User: A glutamate on one helix of the chemotaxis protein CheX sits between an acidic patch and a stretch of methionines and small residues. What suits a nanobody to that surface?

CheX target: MPPLDVTTVNPFVESLSTVFTTMLSLKPTRLRARAACATDRRALTSLIGISGRFSGVVALRFPPETAKNLAERLLSTEVPDDSEEIADAIAELANMVAGAAKAKFNSDPPLALGLPTVVDGAGYRMHMTQQTHWLEVPYESEAGSFSLELAFGVNEEQP

Starting nanobody: EVQLVESGGGLVQAGGSLRLSCAASGSTSNISLRRWYRQAPGKQRELVASITSSGRGFYVDSVKGRFTISRDNAENTLYLQMNSLKPEDTAVYYCWDLVLTAPLSDYWGQGTQVTVSS

Advisor: That residue is CheX's Glu92. The nanobody's CDR1 and CDR2 loops meet it, CDR2 also covers the target's Glu84, Glu85 and Asp88, and CDR3 lies across its Met23, Met96 and Gly99. All structures and binding effects here are predictions, not measurements.

Numbering runs sequentially along each chain, without an antibody scheme. Swaps are always in the nanobody, and each design is compared with the template, the best design so far.

User: What does Leu33→His/Thr52→Glu do?

Advisor: It is computed to be strongly unfavorable, with no reliable pose. In the template, CDR1's Leu33 rests on CheX's Met96 and CDR2's Thr52 hydrogen-bonds to its Asp88. Glutamate beside that aspartate plausibly brings repulsion, though histidine may share the blame.

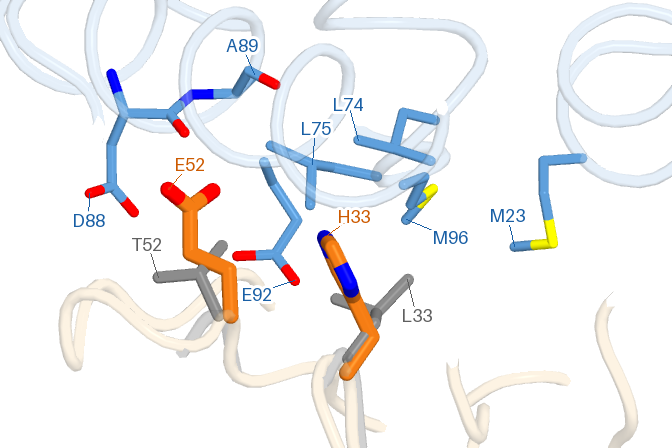
Leu33→His/Thr52→Glu overlaid on the earlier pose near CheX's Asp88, Glu92 and Met96, with old side chains gray, new ones orange and target residues blue. Throughout, dashed lines are the polar contacts of just the one model drawn; a bond that most other predictions lack is treated as absent in the text.

User: And Ser32→Ala/Ser54→Asn/Phe58→Tyr?

Advisor: This design is computed to be favorable and becomes the template. In CDR2, Asn54 gives up serine's hydrogen bond to CheX's Asp88, while Tyr58 makes one and keeps its ring against the target's Leu75 and Glu85. Ala32, in CDR1, only grazes the surface. The new hydroxyl may help, but no swap is isolated.

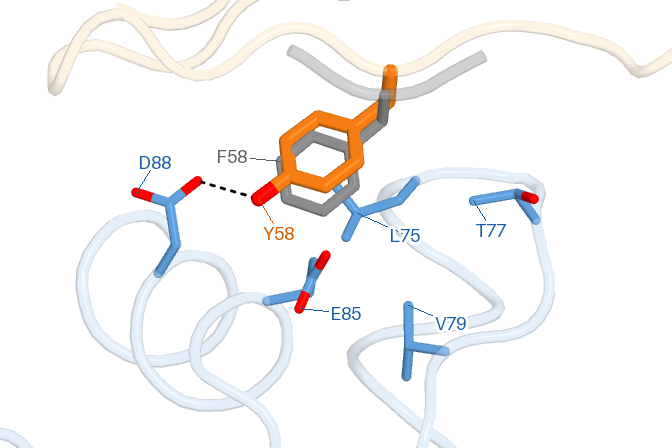
Phe58→Tyr beside CheX's Leu75, Glu85 and Asp88.

User: How about Ser53→Gly/Leu100→Ile/Thr101→Gly?

Advisor: The computed effect is very unfavorable, and the pose is uncertain. Gly53 removes a CDR2 hydroxyl that bonds to CheX's Glu92, while Ile100 reshapes a CDR3 side chain lying on its Asn95, Met96 and Gly99. The added glycines could also loosen both loops.

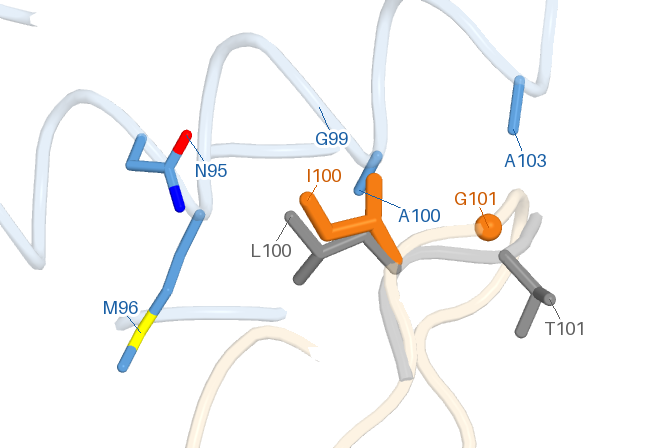
Leu100→Ile/Thr101→Gly overlaid on the earlier pose near CheX's Met96, Gly99 and Ala103.

User: What about Leu98→Val?

Advisor: Alone, it is computed to be favorable, so Val98 joins the template. This CDR3 position keeps CheX's Met23 but releases its Met96. The nanobody's Leu33 moves onto the target's Leu74, and its Leu104 onto Thr22. A shorter hydrophobic side chain may let its neighbors settle better.

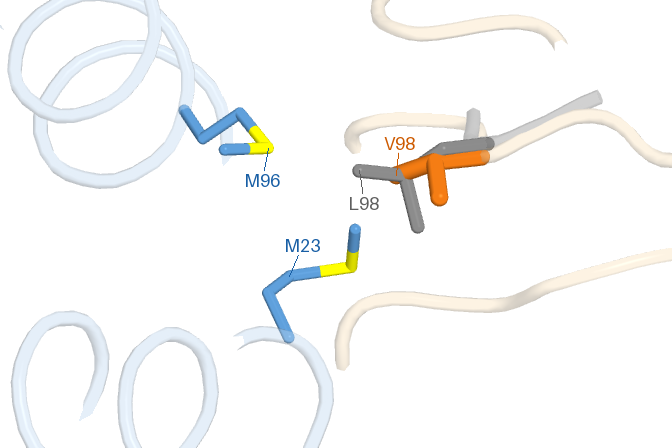
Leu98→Val beside CheX's Met23 and Met96.

User: Thr52→Ile/Leu100→Tyr/Leu104→Phe?

Advisor: Together they are computed to be highly unfavorable. Ile52 cannot hydrogen-bond to CheX's Asp88, Tyr100 leaves its Asn95 and Met96, and the nanobody's Leu33 loses a backbone bond to the target's Glu92. Phe104, in CDR3, spreads over more of the helix around CheX's Thr22, apparently without compensating.

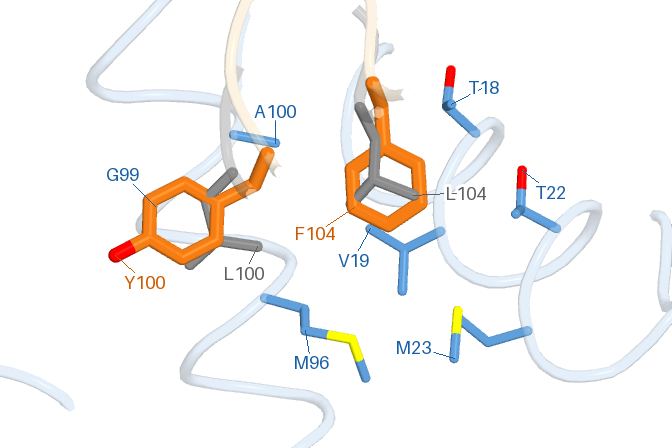
Leu104→Phe and Leu100→Tyr near CheX's Val19, Thr22, Met23 and Gly99.

User: How does Ala32→Gly/Tyr58→Phe fare?

Advisor: It is computed to be sharply unfavorable. Phe58 retains the packing on CheX's Leu75 and Glu85 but has no hydroxyl for Asp88, and the nanobody's Thr52 loses that aspartate too. Position 32 has little contact either way, though glycine could affect the loop.

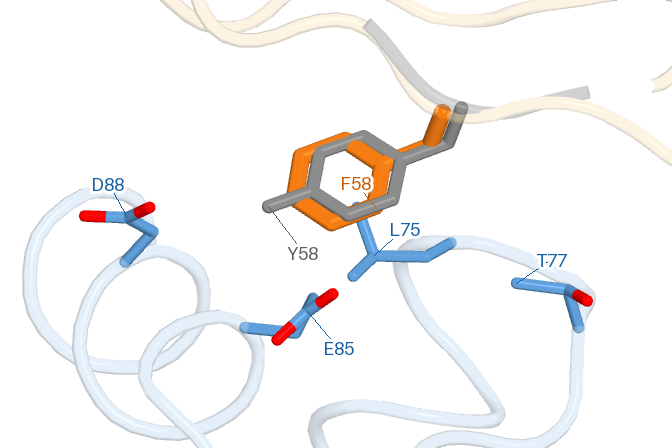
Tyr58→Phe near CheX's Leu75, Glu85 and Asp88.

User: And Leu33→Phe/Arg56→Ser?

Advisor: The pair is computed to be unfavorable. Phe33 reaches CheX's Met23 but loses the backbone bond to Glu92. In CDR2, Ser56 trades salt bridges with the target's Glu84 and Glu85 for a hydrogen bond to Asp88, which the nanobody's Thr52 no longer touches.

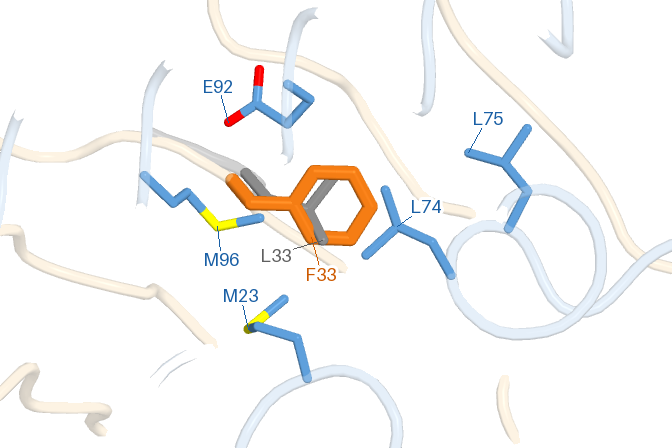
Leu33→Phe among CheX's Met23, Leu74 and Glu92.

User: What happens with Tyr58→Phe/Thr101→Gly?

Advisor: A strongly unfavorable change is computed. The nanobody's positions 58 and 52 again lose their hydrogen bonds to CheX's Asp88, while CDR3's position 101 stays peripheral. The repeated pattern points toward the missing tyrosine hydroxyl.

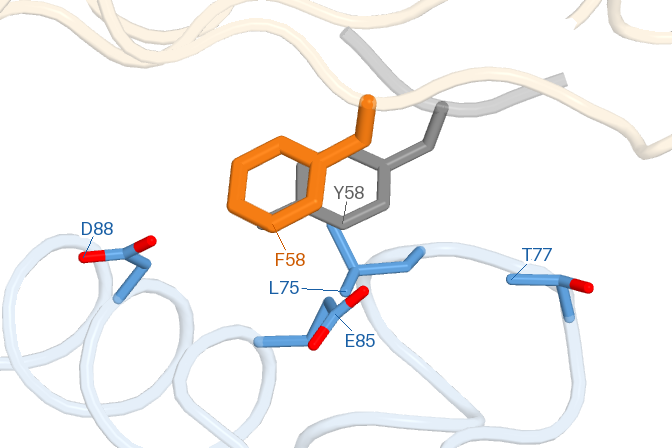
Tyr58→Phe against CheX's Leu75, Glu85 and Asp88.

User: Arg56→Tyr/Leu100→Tyr/Thr101→Pro?

Advisor: This set is computed to be very unfavorable. Tyr56 forfeits arginine's salt bridges, and Tyr100 slips off CheX's Asn95 and Met96. Pro101 meets the target's Ala103, but the nanobody's Ala102 loses both that residue and Lys104, suggesting that proline bends CDR3 awkwardly.

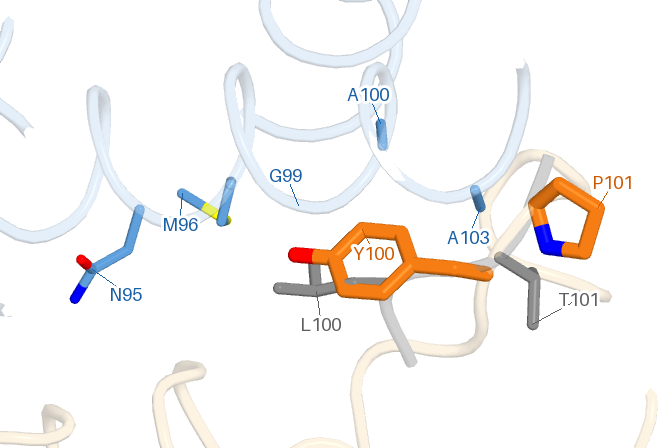
Leu100→Tyr/Thr101→Pro near CheX's Gly99, Ala100 and Ala103.

User: What of Tyr58→Phe/Val98→Leu/Ala102→Val?

Advisor: It is computed to be heavily unfavorable, without a dependable pose to explain why. It undoes two accepted swaps and enlarges the CDR3 alanine that rests on CheX's Ala103 and Lys104.

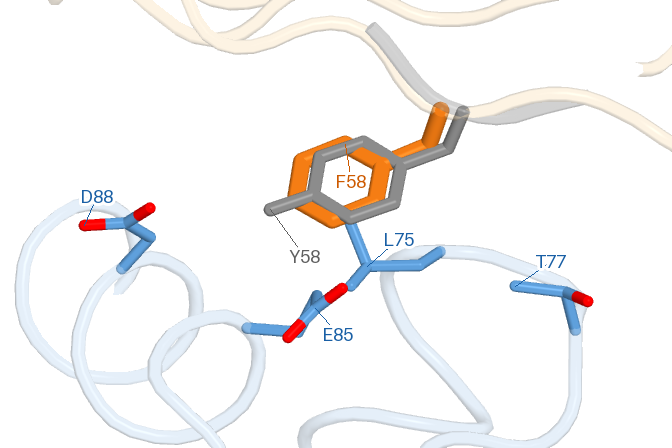
Tyr58→Phe with CheX's Leu75, Thr77, Glu85 and Asp88.

User: And Ser53→Met/Tyr58→Pro?

Advisor: The computed outcome is strongly unfavorable. Met53 keeps the backbone bond to CheX's Glu92 but cannot make serine's side-chain bond. Pro58 touches the target's Leu75 and Thr77, while Asp88 loses its hydrogen bonds from the nanobody's positions 58 and 52. Nonpolar packing seems a poor substitute around these carboxylates.

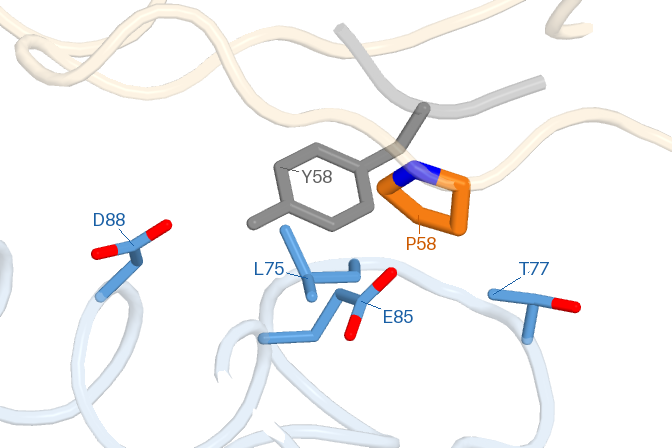
Tyr58→Pro near CheX's Leu75, Thr77 and Asp88.

User: How about Leu33→Phe/Ser53→Thr/Tyr58→Gly?

Advisor: These swaps are computed to be unfavorable. Thr53 preserves serine's bonds to CheX's Glu92, and Phe33 adds packing. Gly58, however, leaves the target's Leu75 nearly bare and Asp88 without the hydroxyl. The nanobody's Thr52 also loses Asp88, and its Arg35 loses a bond to the backbone of CheX's Leu74.

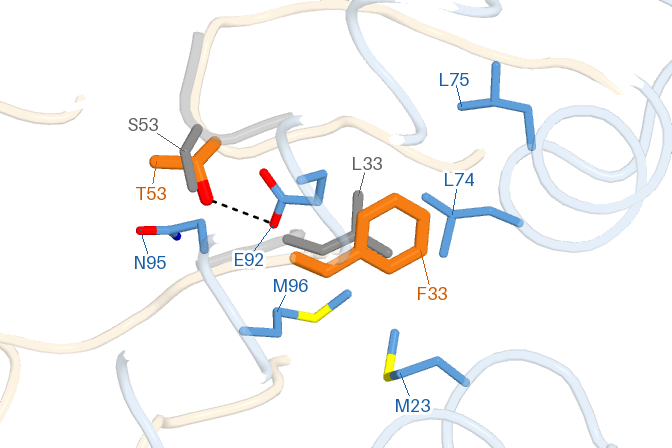
Leu33→Phe/Ser53→Thr near CheX's Met23, Leu74 and Glu92.

User: What does Leu33→Phe do by itself?

Advisor: It is computed to be about neutral, so the template keeps leucine. The ring adds packing on CheX's Met23, Leu75 and Glu92 but loses the backbone bond to Glu92. This suggests that the other swaps drove the setbacks in the earlier Phe33 designs.

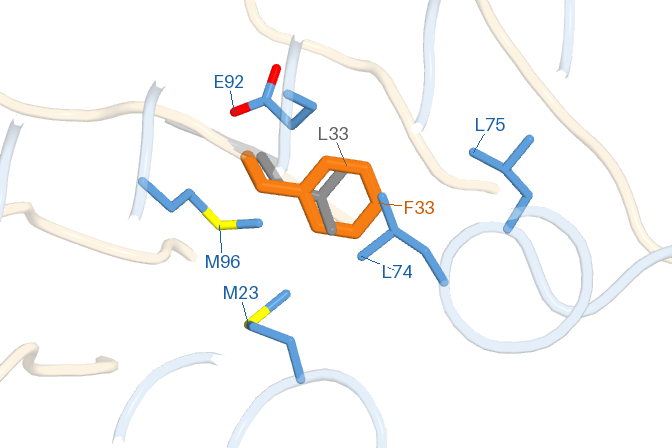
Leu33→Phe beside CheX's Met23, Leu74, Leu75 and Glu92.

User: Ser53→Phe/Tyr58→Trp/Ala102→Ser?

Advisor: That design is computed to be highly unfavorable. Ser102 gains a hydrogen bond to CheX's Lys104, but Phe53 drops the side-chain bond to its Glu92. Trp58 covers the target's Asp88 without hydrogen-bonding, and the nanobody's Thr52 loses hold there. An aromatic ring alone seems insufficient.

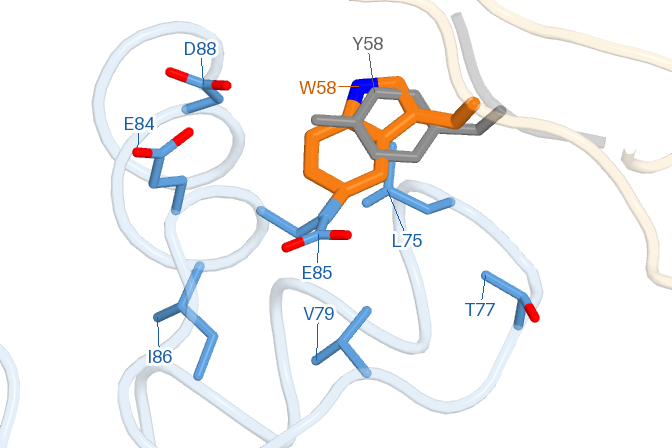
Tyr58→Trp against CheX's Leu75, Glu85 and Asp88.

User: And Leu33→Gly/Arg56→Met/Tyr59→Phe?

Advisor: The computed result is essentially unchanged, and the template stays. Gly33 sheds leucine's packing, Met56 lies on CheX's Asp88 without salt bridges, and CDR2's Phe59 still only brushes its Thr77. New hydrogen bonds from the nanobody's Arg35 and Lys64, to the target's Met23 backbone and Thr77 respectively, may compensate. Arginine's charge at 56 appears dispensable here, where the hydrogen bonds to Asp88 survive.

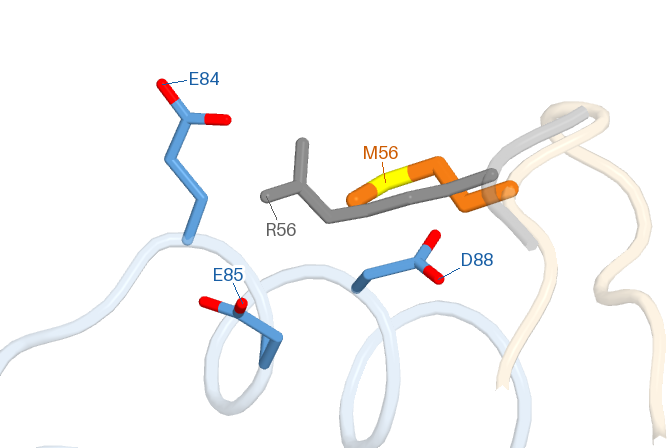
Arg56→Met near CheX's Glu84, Glu85 and Asp88.

User: What about Leu100→Tyr alone?

Advisor: It is computed to be unfavorable. The ring keeps CheX's Met96 and Gly99 but exchanges Asn95 for Ala100. A broad, rigid side chain probably fits this stretch of helix less well.

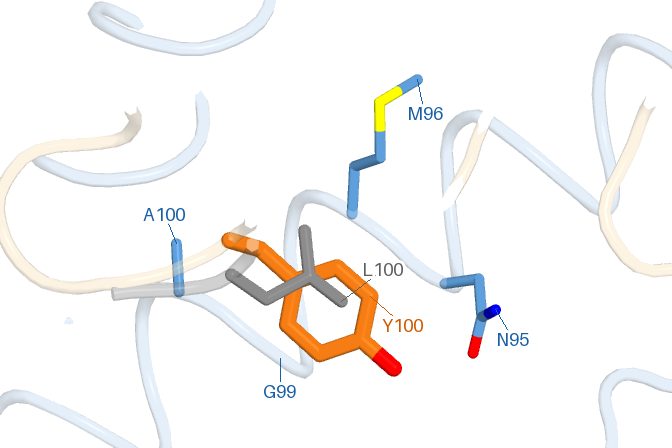
Leu100→Tyr over CheX's Asn95, Met96, Gly99 and Ala100.

User: And Leu100→Met/Asp106→His?

Advisor: The pair is computed to be favorable and becomes the template. Met100 keeps leucine's contacts with CheX's Asn95, Met96 and Gly99, perhaps fitting more flexibly. His106 removes a negative charge from CDR3 and just reaches the target's Thr22, while the nanobody's Leu104 regains CheX's Val19. Neither swap can take sole credit.

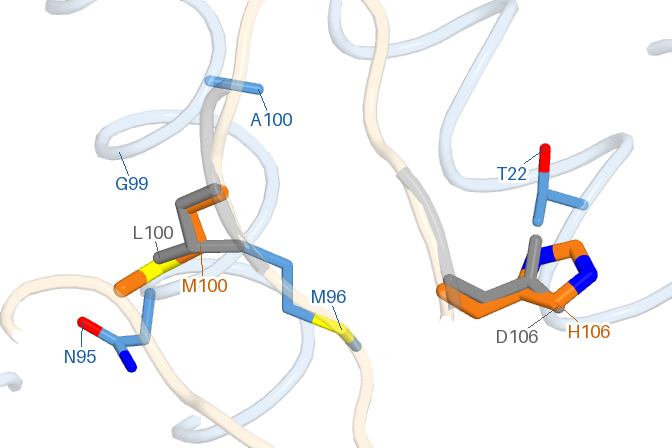
Leu100→Met/Asp106→His near CheX's Thr22, Asn95, Met96 and Gly99.

User: Which design is best overall?

Advisor: That one, carrying Ser32→Ala/Ser54→Asn/Phe58→Tyr/Leu98→Val/Leu100→Met/Asp106→His. It is computed to be far more favorable than the start, with a confidently modelled interface.

Final nanobody: EVQLVESGGGLVQAGGSLRLSCAASGSTSNIALRRWYRQAPGKQRELVASITSNGRGYYVDSVKGRFTISRDNAENTLYLQMNSLKPEDTAVYYCWDVVMTAPLSHYWGQGTQVTVSS

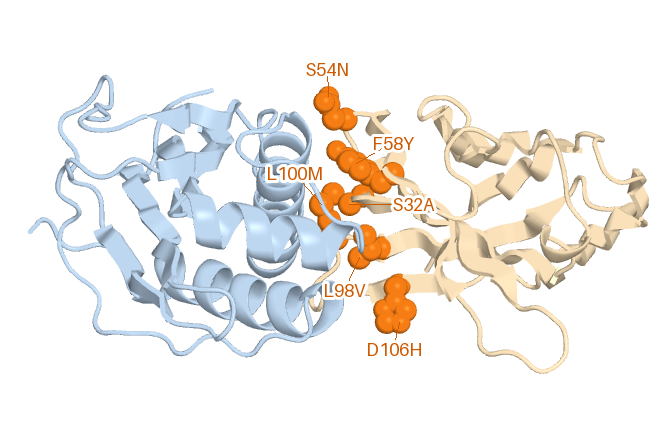
The final complex, with CheX pale blue, the nanobody pale orange and side chains that differ from the start as orange spheres.

User: So what does CheX want from a binder?

Advisor: The predictions favor hydroxyls facing its acidic helix: the nanobody's Thr52 and Tyr58 for the target's Asp88, and Ser53 for its Glu92. Tyr58 also covers CheX's Leu75, and every design replacing it fares worse, though always alongside other swaps.

In CDR3 they favor nonaromatic hydrophobic side chains: Val98 on the target's Met23, methionine or leucine at 100 over its Gly99, Ala102 against its Ala103, and Leu104 along its Val19 and Thr22. Position 33 is more forgiving, and 56 tolerates methionine in one combination.

They argue against tyrosine at 100 and, more tentatively, against an acid or a nonpolar residue at 52, losing the hydroxyl at 53, and glycine or proline at 101.